# Mutating a minibinder against a DinB-like protein

The starting design is a 68-residue minibinder that rests two helices against a DinB-like domain-containing protein from Bacteroidota. All structures and outcomes here are model predictions, and none comes from an experiment.

Target sequence: MSSVRTNVDSIKNILLRDLDHLEKEIVNYQKEEDIWLIAQDIKNTAGHLTLHICGNLQHFLGSIIGKDGYVRQREEEFGCQPISSDMLLVEIQSTKSAIKHALEKISDEDLETIYPLEVFGKPMTFSYFLIHLTGHLMYHLGQINYHRRLLAS

Starting design: MTELEELMERVVALARRWRRKNLAIGAFLAKQYVRLQDRIKGEPTEETIISDEEVARLRAYVAELEAQ

Predicted complex (target, then binder):
Amino acid sequence: MSSVRTNVDSIKNILLRDLDHLEKEIVNYQKEEDIWLIAQDIKNTAGHLTLHICGNLQHFLGSIIGKDGYVRQREEEFGCQPISSDMLLVEIQSTKSAIKHALEKISDEDLETIYPLEVFGKPMTFSYFLIHLTGHLMYHLGQINYHRRLLAS
Amino acid sequence: MTELEELMERVVALARRWRRKNLAIGAFLAKQYVRLQDRIKGEPTEETIISDEEVARLRAYVAELEAQ
């Protein structure tokens, strides 16, 4: 089998892989209510962080690149009442679908162009911002993994 | 795309929509998504198994919700 793996495909696969890991984290909580537990000096629960990951990716990829009509409500990502773990899995699946749809529309040549929003107050390439998004997902996934492990009895 | 995969995608869309309108309906649909996904993967558990009859009833219910 001979094919050239594009950088866009690599970014997509990393995001999808880590969303698969996030699904596993959610289903591995021994007590469903612990997903929403504030413990120690943490500021955000795993449930809120999951919604934040999903809202972030659906906004910057689904809405901005994919033009899919998603409207982000960032305050609800961190302030909503607990929802079921099944509903978190639905949100993760919707996020995966948004990523696939958005990233099939761009090529490696697009990666060197400027991303349409100045998220950090200055111009940046698609390449820079998409790499940032992989890091953002990994960072919060790590927080969720430790939250789950520290609450496990 | 199979008929189960098509139903699963419809269930996902409805679960997200109904979460904001009626949390119990949203939660029910989210559970059906998990059951459909496990069946599509060939990995059902006692808690997620869904029969052909239940799939047929779910399909009808989904159509009712979409008509609203």

On the binder's first helix, Ala15 lies against target Met87 and Val90. Binder Arg16 and Arg19 both form salt bridges with target Glu91. Arg16 also hydrogen-bonds to target Gln58 and Ser94, while Arg19 lies along target Ile83 and Met87. On the second helix, binder Ala30 meets target Asp86 and Met87, Tyr33 covers target Leu89, Val90 and Gln93, and Val34 leans on target Asp86.

Each step mutates the binder and is compared with the running best, initially this design.

## 1. L23R

L23R is predicted to be tolerated, with no appreciable change. Leu23, on the second helix, has no lasting contact with the target, whereas arginine hydrogen-bonds to the backbone of target Pro82. Such a peripheral bond may gain little over bonding to water. The mutation is not kept.

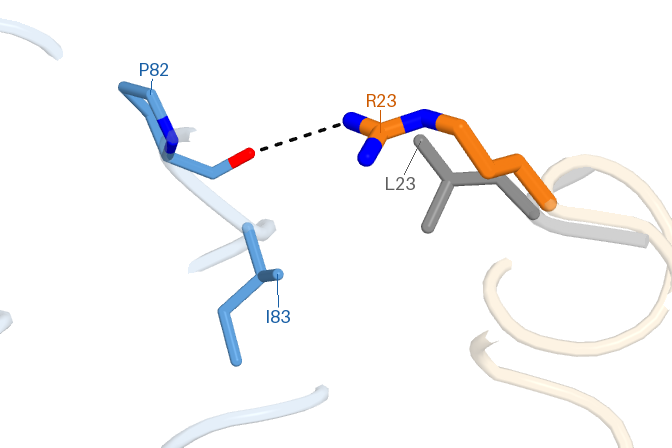
L23R near target Pro82 and Ile83, with the old side chain in gray, the new one in orange and target residues in blue. Here and below, any dashes link polar atoms that lie close in one sampled model; a bond that most other predictions lack is treated as absent in the text.

## 2. A15G+R19E

The prediction for A15G+R19E is severely damaging, and the variant cannot be placed reliably on the target. Glycine removes the methyl facing target Met87 and Val90 and may loosen the first helix. Glutamate puts a negative charge where arginine paired with target Glu91. Either mutation could be responsible.

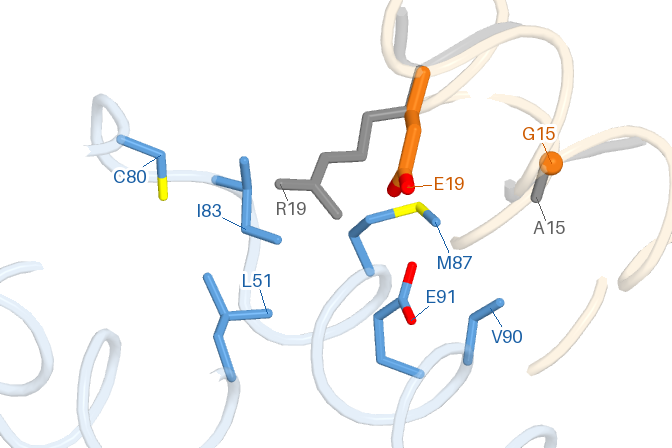
A15G+R19E overlaid on the starting pose, with target Ile83, Met87, Val90 and Glu91.

## 3. R19M

On its own, R19M is predicted to be strongly damaging. No dependable binding arrangement emerges. Methionine could in principle lie along target Ile83 and Met87, but cannot pair with Glu91, which suggests that a long nonpolar chain is not enough here.

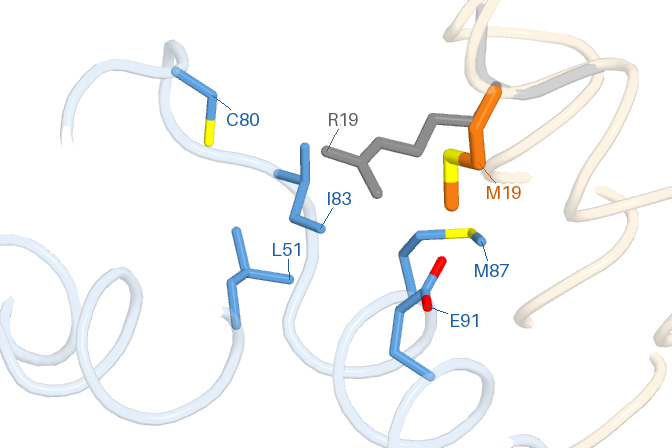
R19M overlaid on the starting pose, beside target Ile83, Met87 and Glu91.

## 4. A27D

A27D is predicted to be highly advantageous. Ala27, on the second helix, only grazes target Ser84, while aspartate forms a hydrogen bond with this loop residue. Its short carboxylate side chain probably secures the helix with little loss of flexibility. This variant becomes the running best.

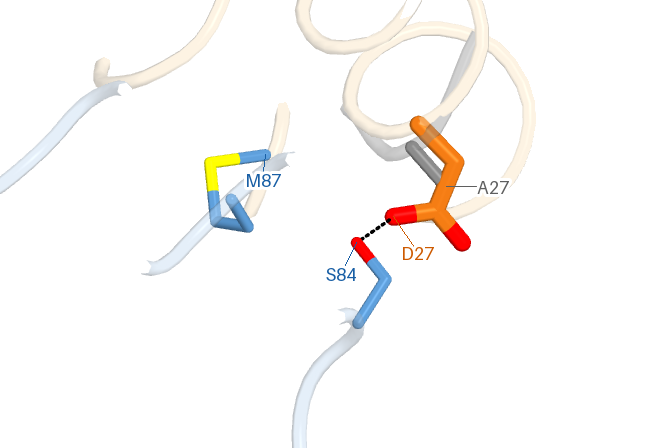
A27D beside target Ser84 and Met87.

## 5. V12L+Y33N

Together, V12L+Y33N are predicted to be very damaging, leaving the binder's placement uncertain. In the running best, Tyr33 covers target Leu89 and Val90 and hydrogen-bonds to Gln93. Small, polar asparagine is unlikely to replace that ring. Leucine also adds bulk on the first helix, where Val12 just brushes the target.

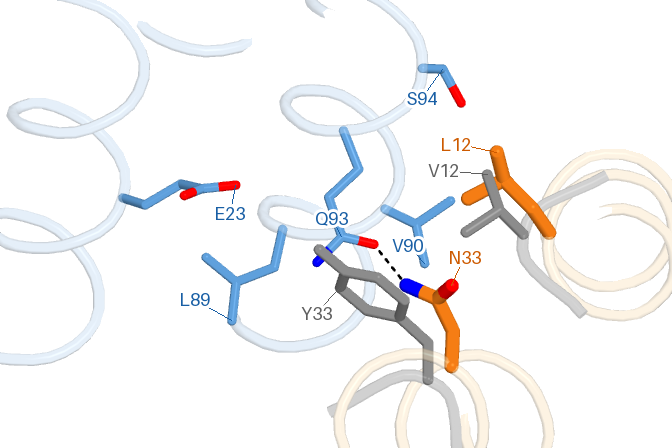
V12L+Y33N with target Leu89, Val90, Gln93 and Ser94.

## 6. R16Q+K31Y

R16Q+K31Y comes out as damaging in the prediction. Gln16 still touches target Val90 and hydrogen-bonds to Glu91 and Ser94, but the salt bridge and the bond to Gln58 are gone. Binder position 31 only skims target Asp86 with either side chain, so the shorter, neutral residue at 16 is the likelier cause.

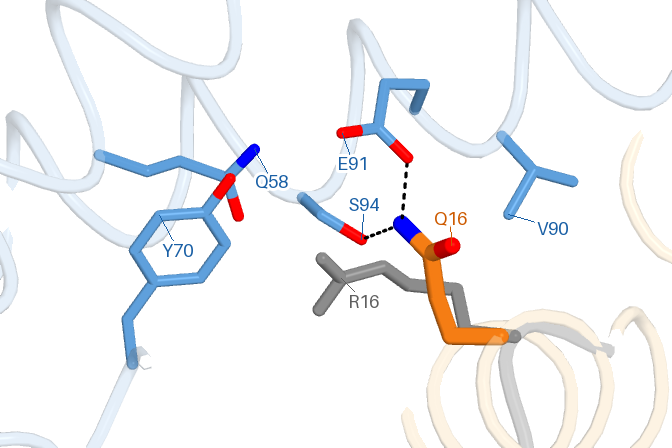
R16Q among target Gln58, Val90, Glu91 and Ser94.

## 7. A15T

A damaging effect is predicted for A15T. Threonine keeps alanine's contacts with target Met87 and Val90, but binder Arg16 loses its packing against Val90, and binder Arg19 comes away from target Ile83. The branched side chain seems to crowd a close fit, disturbing its neighbours.

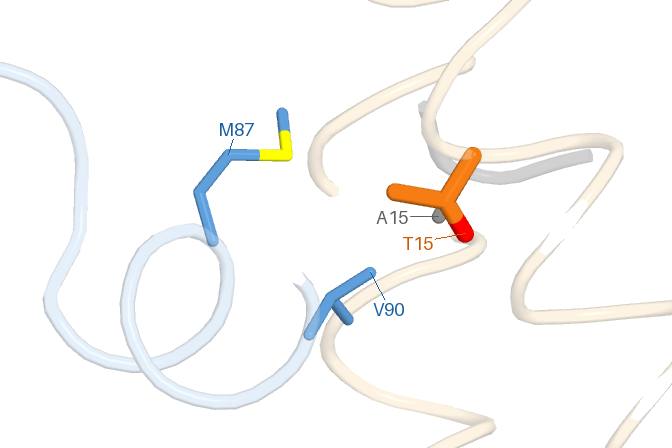
A15T facing target Met87 and Val90.

## 8. R19L+Y33K

R19L+Y33K is predicted to be severely damaging, and no reliable complex results. Leucine cannot reproduce arginine's pairing with target Glu91. Lysine replaces a broad ring with a flexible, charged chain beside nonpolar target Leu89 and Val90. Both helices plausibly lose support.

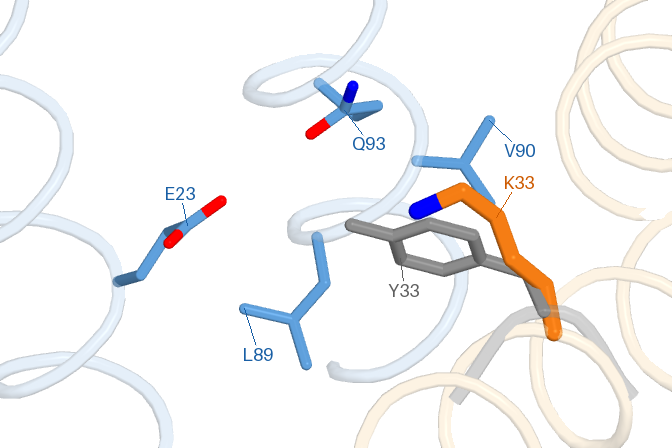
Y33K overlaid on the running best's pose, with target Leu89, Val90 and Gln93.

## 9. R20H+Y33F

The pair R20H+Y33F is predicted to be advantageous. Phe33 retains the packing against target Leu89, Val90 and Gln93 without tyrosine's hydrogen bond, suggesting that the ring matters more than the hydroxyl. On the first helix, His20 gives up a faint contact with target Gln73. These contacts do not explain the gain or show which mutation supplies it. Both join A27D in the running best.

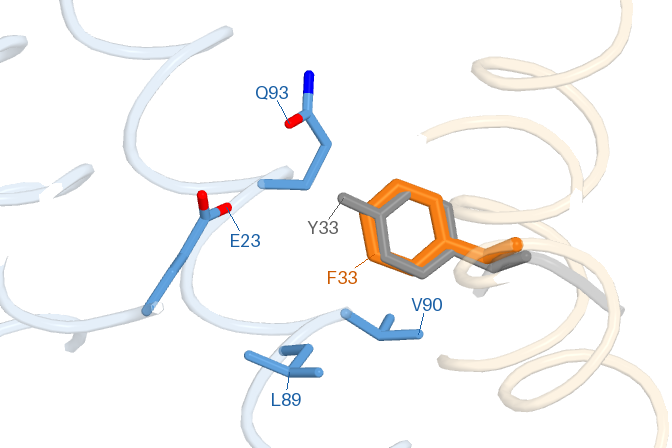
Y33F with target Glu23, Leu89, Val90 and Gln93.

## 10. R19L+F33N

For R19L+F33N, the predicted effect is strongly damaging. The binder finds no well-defined position. Leucine lacks the charge that complements target Glu91, and asparagine offers little surface to target Leu89 and Val90, so both mutations may contribute.

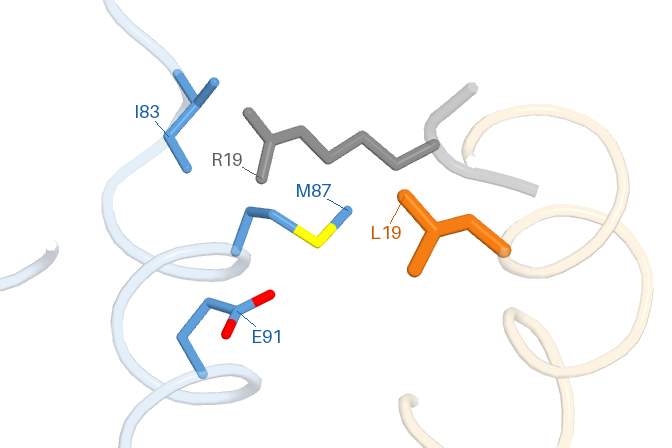
R19L overlaid on the running best's pose, with target Ile83, Met87 and Glu91.

## 11. L14A

L14A is predicted to be tolerated, roughly matching the running best. Neither side chain at this first-helix position makes a consistent contact with the target, which probably explains the indifference. Leu14 stays.

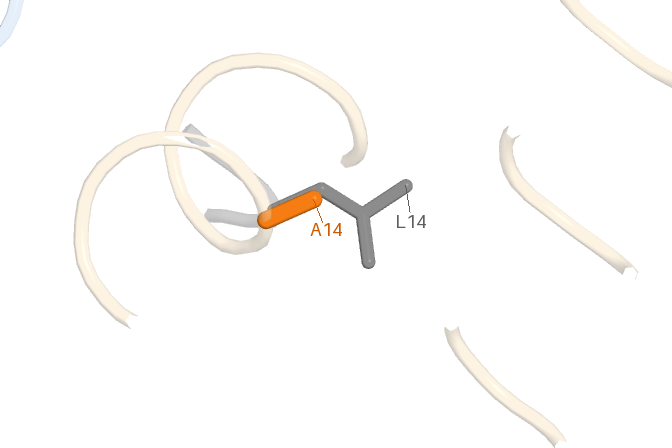
L14A, with no target residue near enough to be drawn.

## 12. K41N+E47D

K41N+E47D is predicted to be damaging. Asn41, on the second helix, loses lysine's salt bridge to target Glu23, while binder loop position 47 has no steady contact before or after. Binder Lys31 gains a salt bridge to target Asp86, and Arg16 gains packing against target Glu91, but these apparently do not make up for the missing pair.

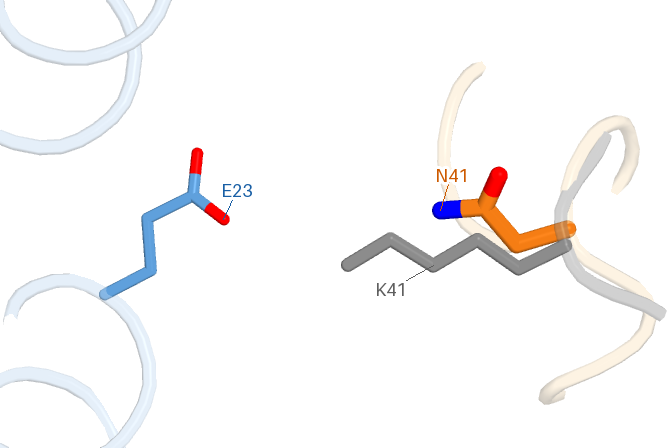
K41N opposite target Glu23.

## 13. R16M+A30I

The model predicts R16M+A30I to be very damaging. Met16 lies against target Val90, Glu91 and Ser94 without any of arginine's polar bonds. Ile30 adds a contact with target Val90, and binder Met8 now meets target Gln93. However, binder Ala15 loses target Met87 and Val90, and Arg19 loses target Ile83. The added bulk at 30 may lever the first helix out of place.

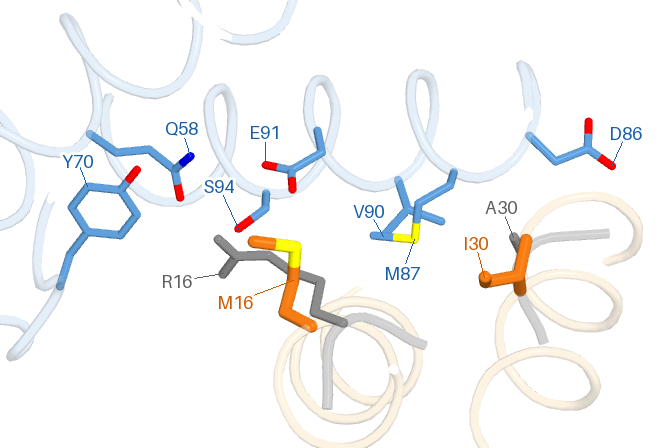
R16M+A30I with target Gln58, Asp86, Met87, Val90, Glu91 and Ser94.

## 14. V12Y+A30K

V12Y+A30K is predicted to be severely damaging, with no trustworthy placement on the target. Ala30 sits close against target Asp86 and Met87, so lysine may lack room despite the nearby negative charge. Tyrosine could also crowd the spot where binder Val12 meets target Gln93.

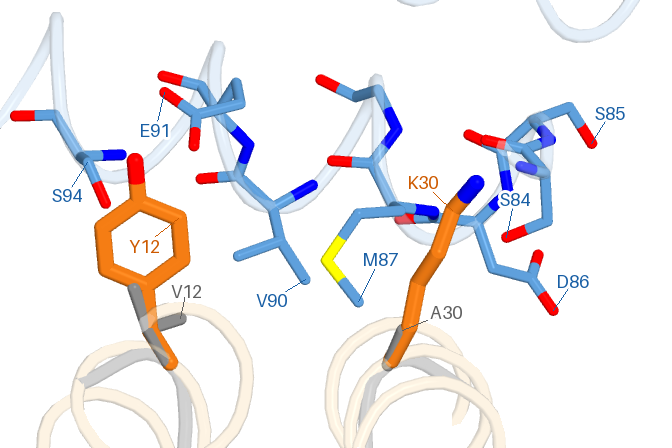
V12Y+A30K overlaid on the running best's pose, with target Asp86, Met87, Val90 and Ser94.

## 15. R16H+R19K

A strongly damaging outcome is predicted for R16H+R19K. His16 hydrogen-bonds to target Glu91 but no longer engages Gln58, Val90 or Ser94. Lys19 keeps the salt bridge and the contact with target Met87 but loses Ile83, and binder Ala15 parts from Met87. Preserving the charge at 19 is evidently not enough in this combination.

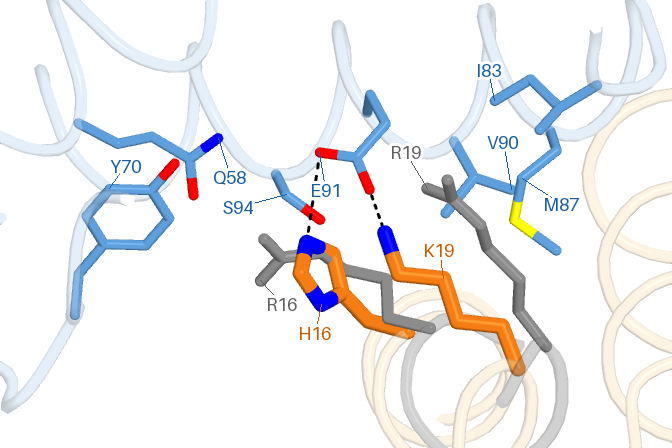
R16H+R19K among target Gln58, Ile83, Met87, Glu91 and Ser94.

## 16. V12T+V34N

V12T+V34N is predicted to be highly damaging. Thr12 loses valine's packing against target Gln93 and only brushes Val90 and Ser94. Asn34 exchanges packing against target Asp86 for a hydrogen bond to it. Both mutations make the binding face more polar, and the new bond probably fails to repay the lost packing.

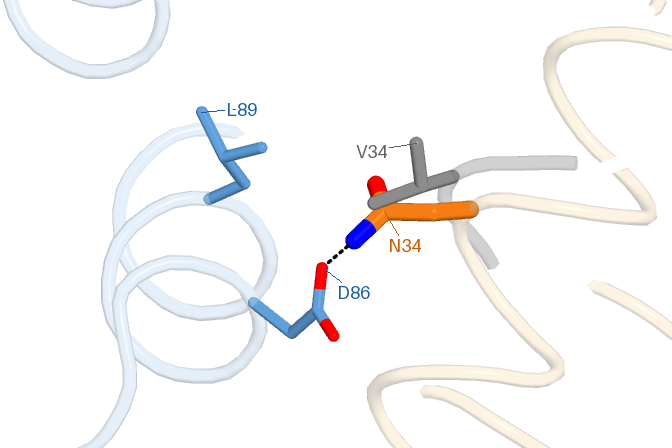
V34N beside target Asp86 and Leu89.

## 17. A30I+K41Y

In combination, A30I+K41Y are predicted to be severely damaging, and the bound arrangement is unresolved. Isoleucine again enlarges a side chain tucked against target Asp86 and Met87, while tyrosine cannot form lysine's salt bridge with target Glu23. Their effects cannot be separated here.

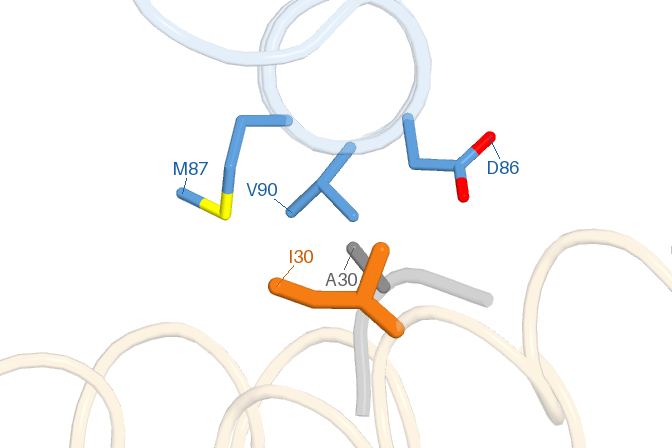
A30I with target Asp86, Met87 and Val90.

## 18. R16K+V34H

R16K+V34H is predicted to be tolerated, with essentially no net change. Lys16 reproduces arginine's contacts with target Gln58, Val90, Glu91 and Ser94, suggesting that a long, positive side chain is what suits this position. His34 hydrogen-bonds to target Asp86 and rests against Leu89, which may offset binder Arg19 losing its salt bridge to target Glu91. Neither mutation is carried forward.

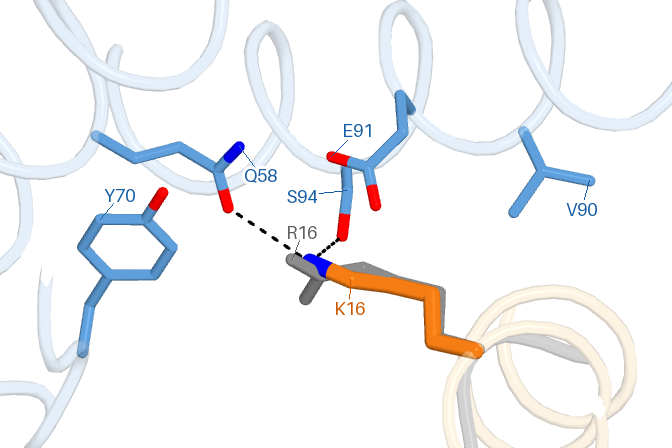
R16K among target Gln58, Val90, Glu91 and Ser94.

## 19. D27I+F33Q

The prediction for D27I+F33Q is very damaging, and no convincing complex forms. Isoleucine's side chain cannot hydrogen-bond to target Ser84, so it removes the interaction gained in step 4. Glutamine probably covers target Leu89 and Val90 less well than an aromatic ring.

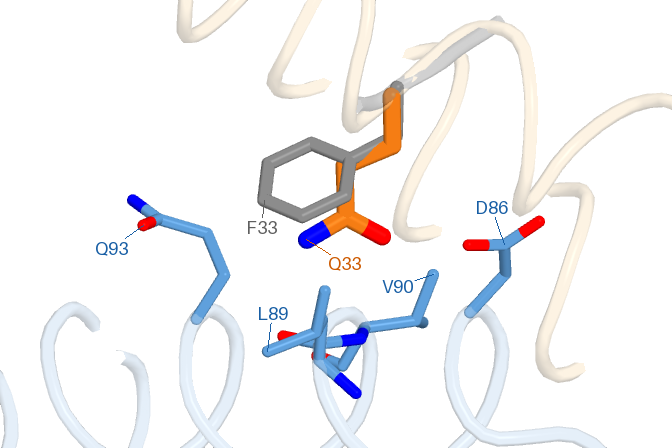
F33Q overlaid on the running best's pose, with target Asp86, Leu89, Val90 and Gln93.

## The best design

The overall best is the design from step 9, carrying R20H+A27D+Y33F. It is predicted to be far better than the start, and its interface is modelled with confidence.

Final sequence: MTELEELMERVVALARRWRHKNLAIGDFLAKQFVRLQDRIKGEPTEETIISDEEVARLRAYVAELEAQ

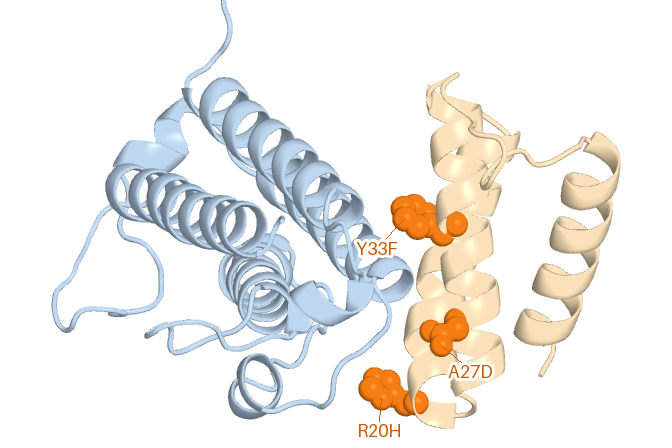
The whole final complex, with the target in pale blue, the binder in pale orange and the side chains changed by R20H+A27D+Y33F as orange spheres.

## What this target wants from a binder

The predictions favor a binder that covers the target's nonpolar Met87, Leu89 and Val90 while pairing with the polar residues around them.

On the binder's first helix, they favor a small alanine at 15 and long, positive side chains facing target Glu91. Arginine at 16 also reaches target Gln58 and Ser94, and lysine there is tolerated alongside V34H. At 19, arginine combines charge with packing against target Ile83 and Met87, and no variant that replaces it holds up.

On the second helix, the clearest single gain is aspartate at 27, bonded to target Ser84. The preferred design also has alanine at 30, an aromatic ring at 33 and a side chain at 34 that maintains packing. Farther along, binder Gln37 hydrogen-bonds to target Glu23 and Lys41 forms a salt bridge with it, although position 37 is never varied.

The predictions disfavor extra bulk at binder positions 15 and 30, loss of positive charge at 16, 19 or 41, polar nonaromatic residues at 33, and small polar replacements for the valines at 12 and 34. Only the preferences at 15, 19 and 27 rest on single mutations; the others are inferred from pairs. An added hydrogen bond is no guarantee of a gain, especially when packing is given up to make it.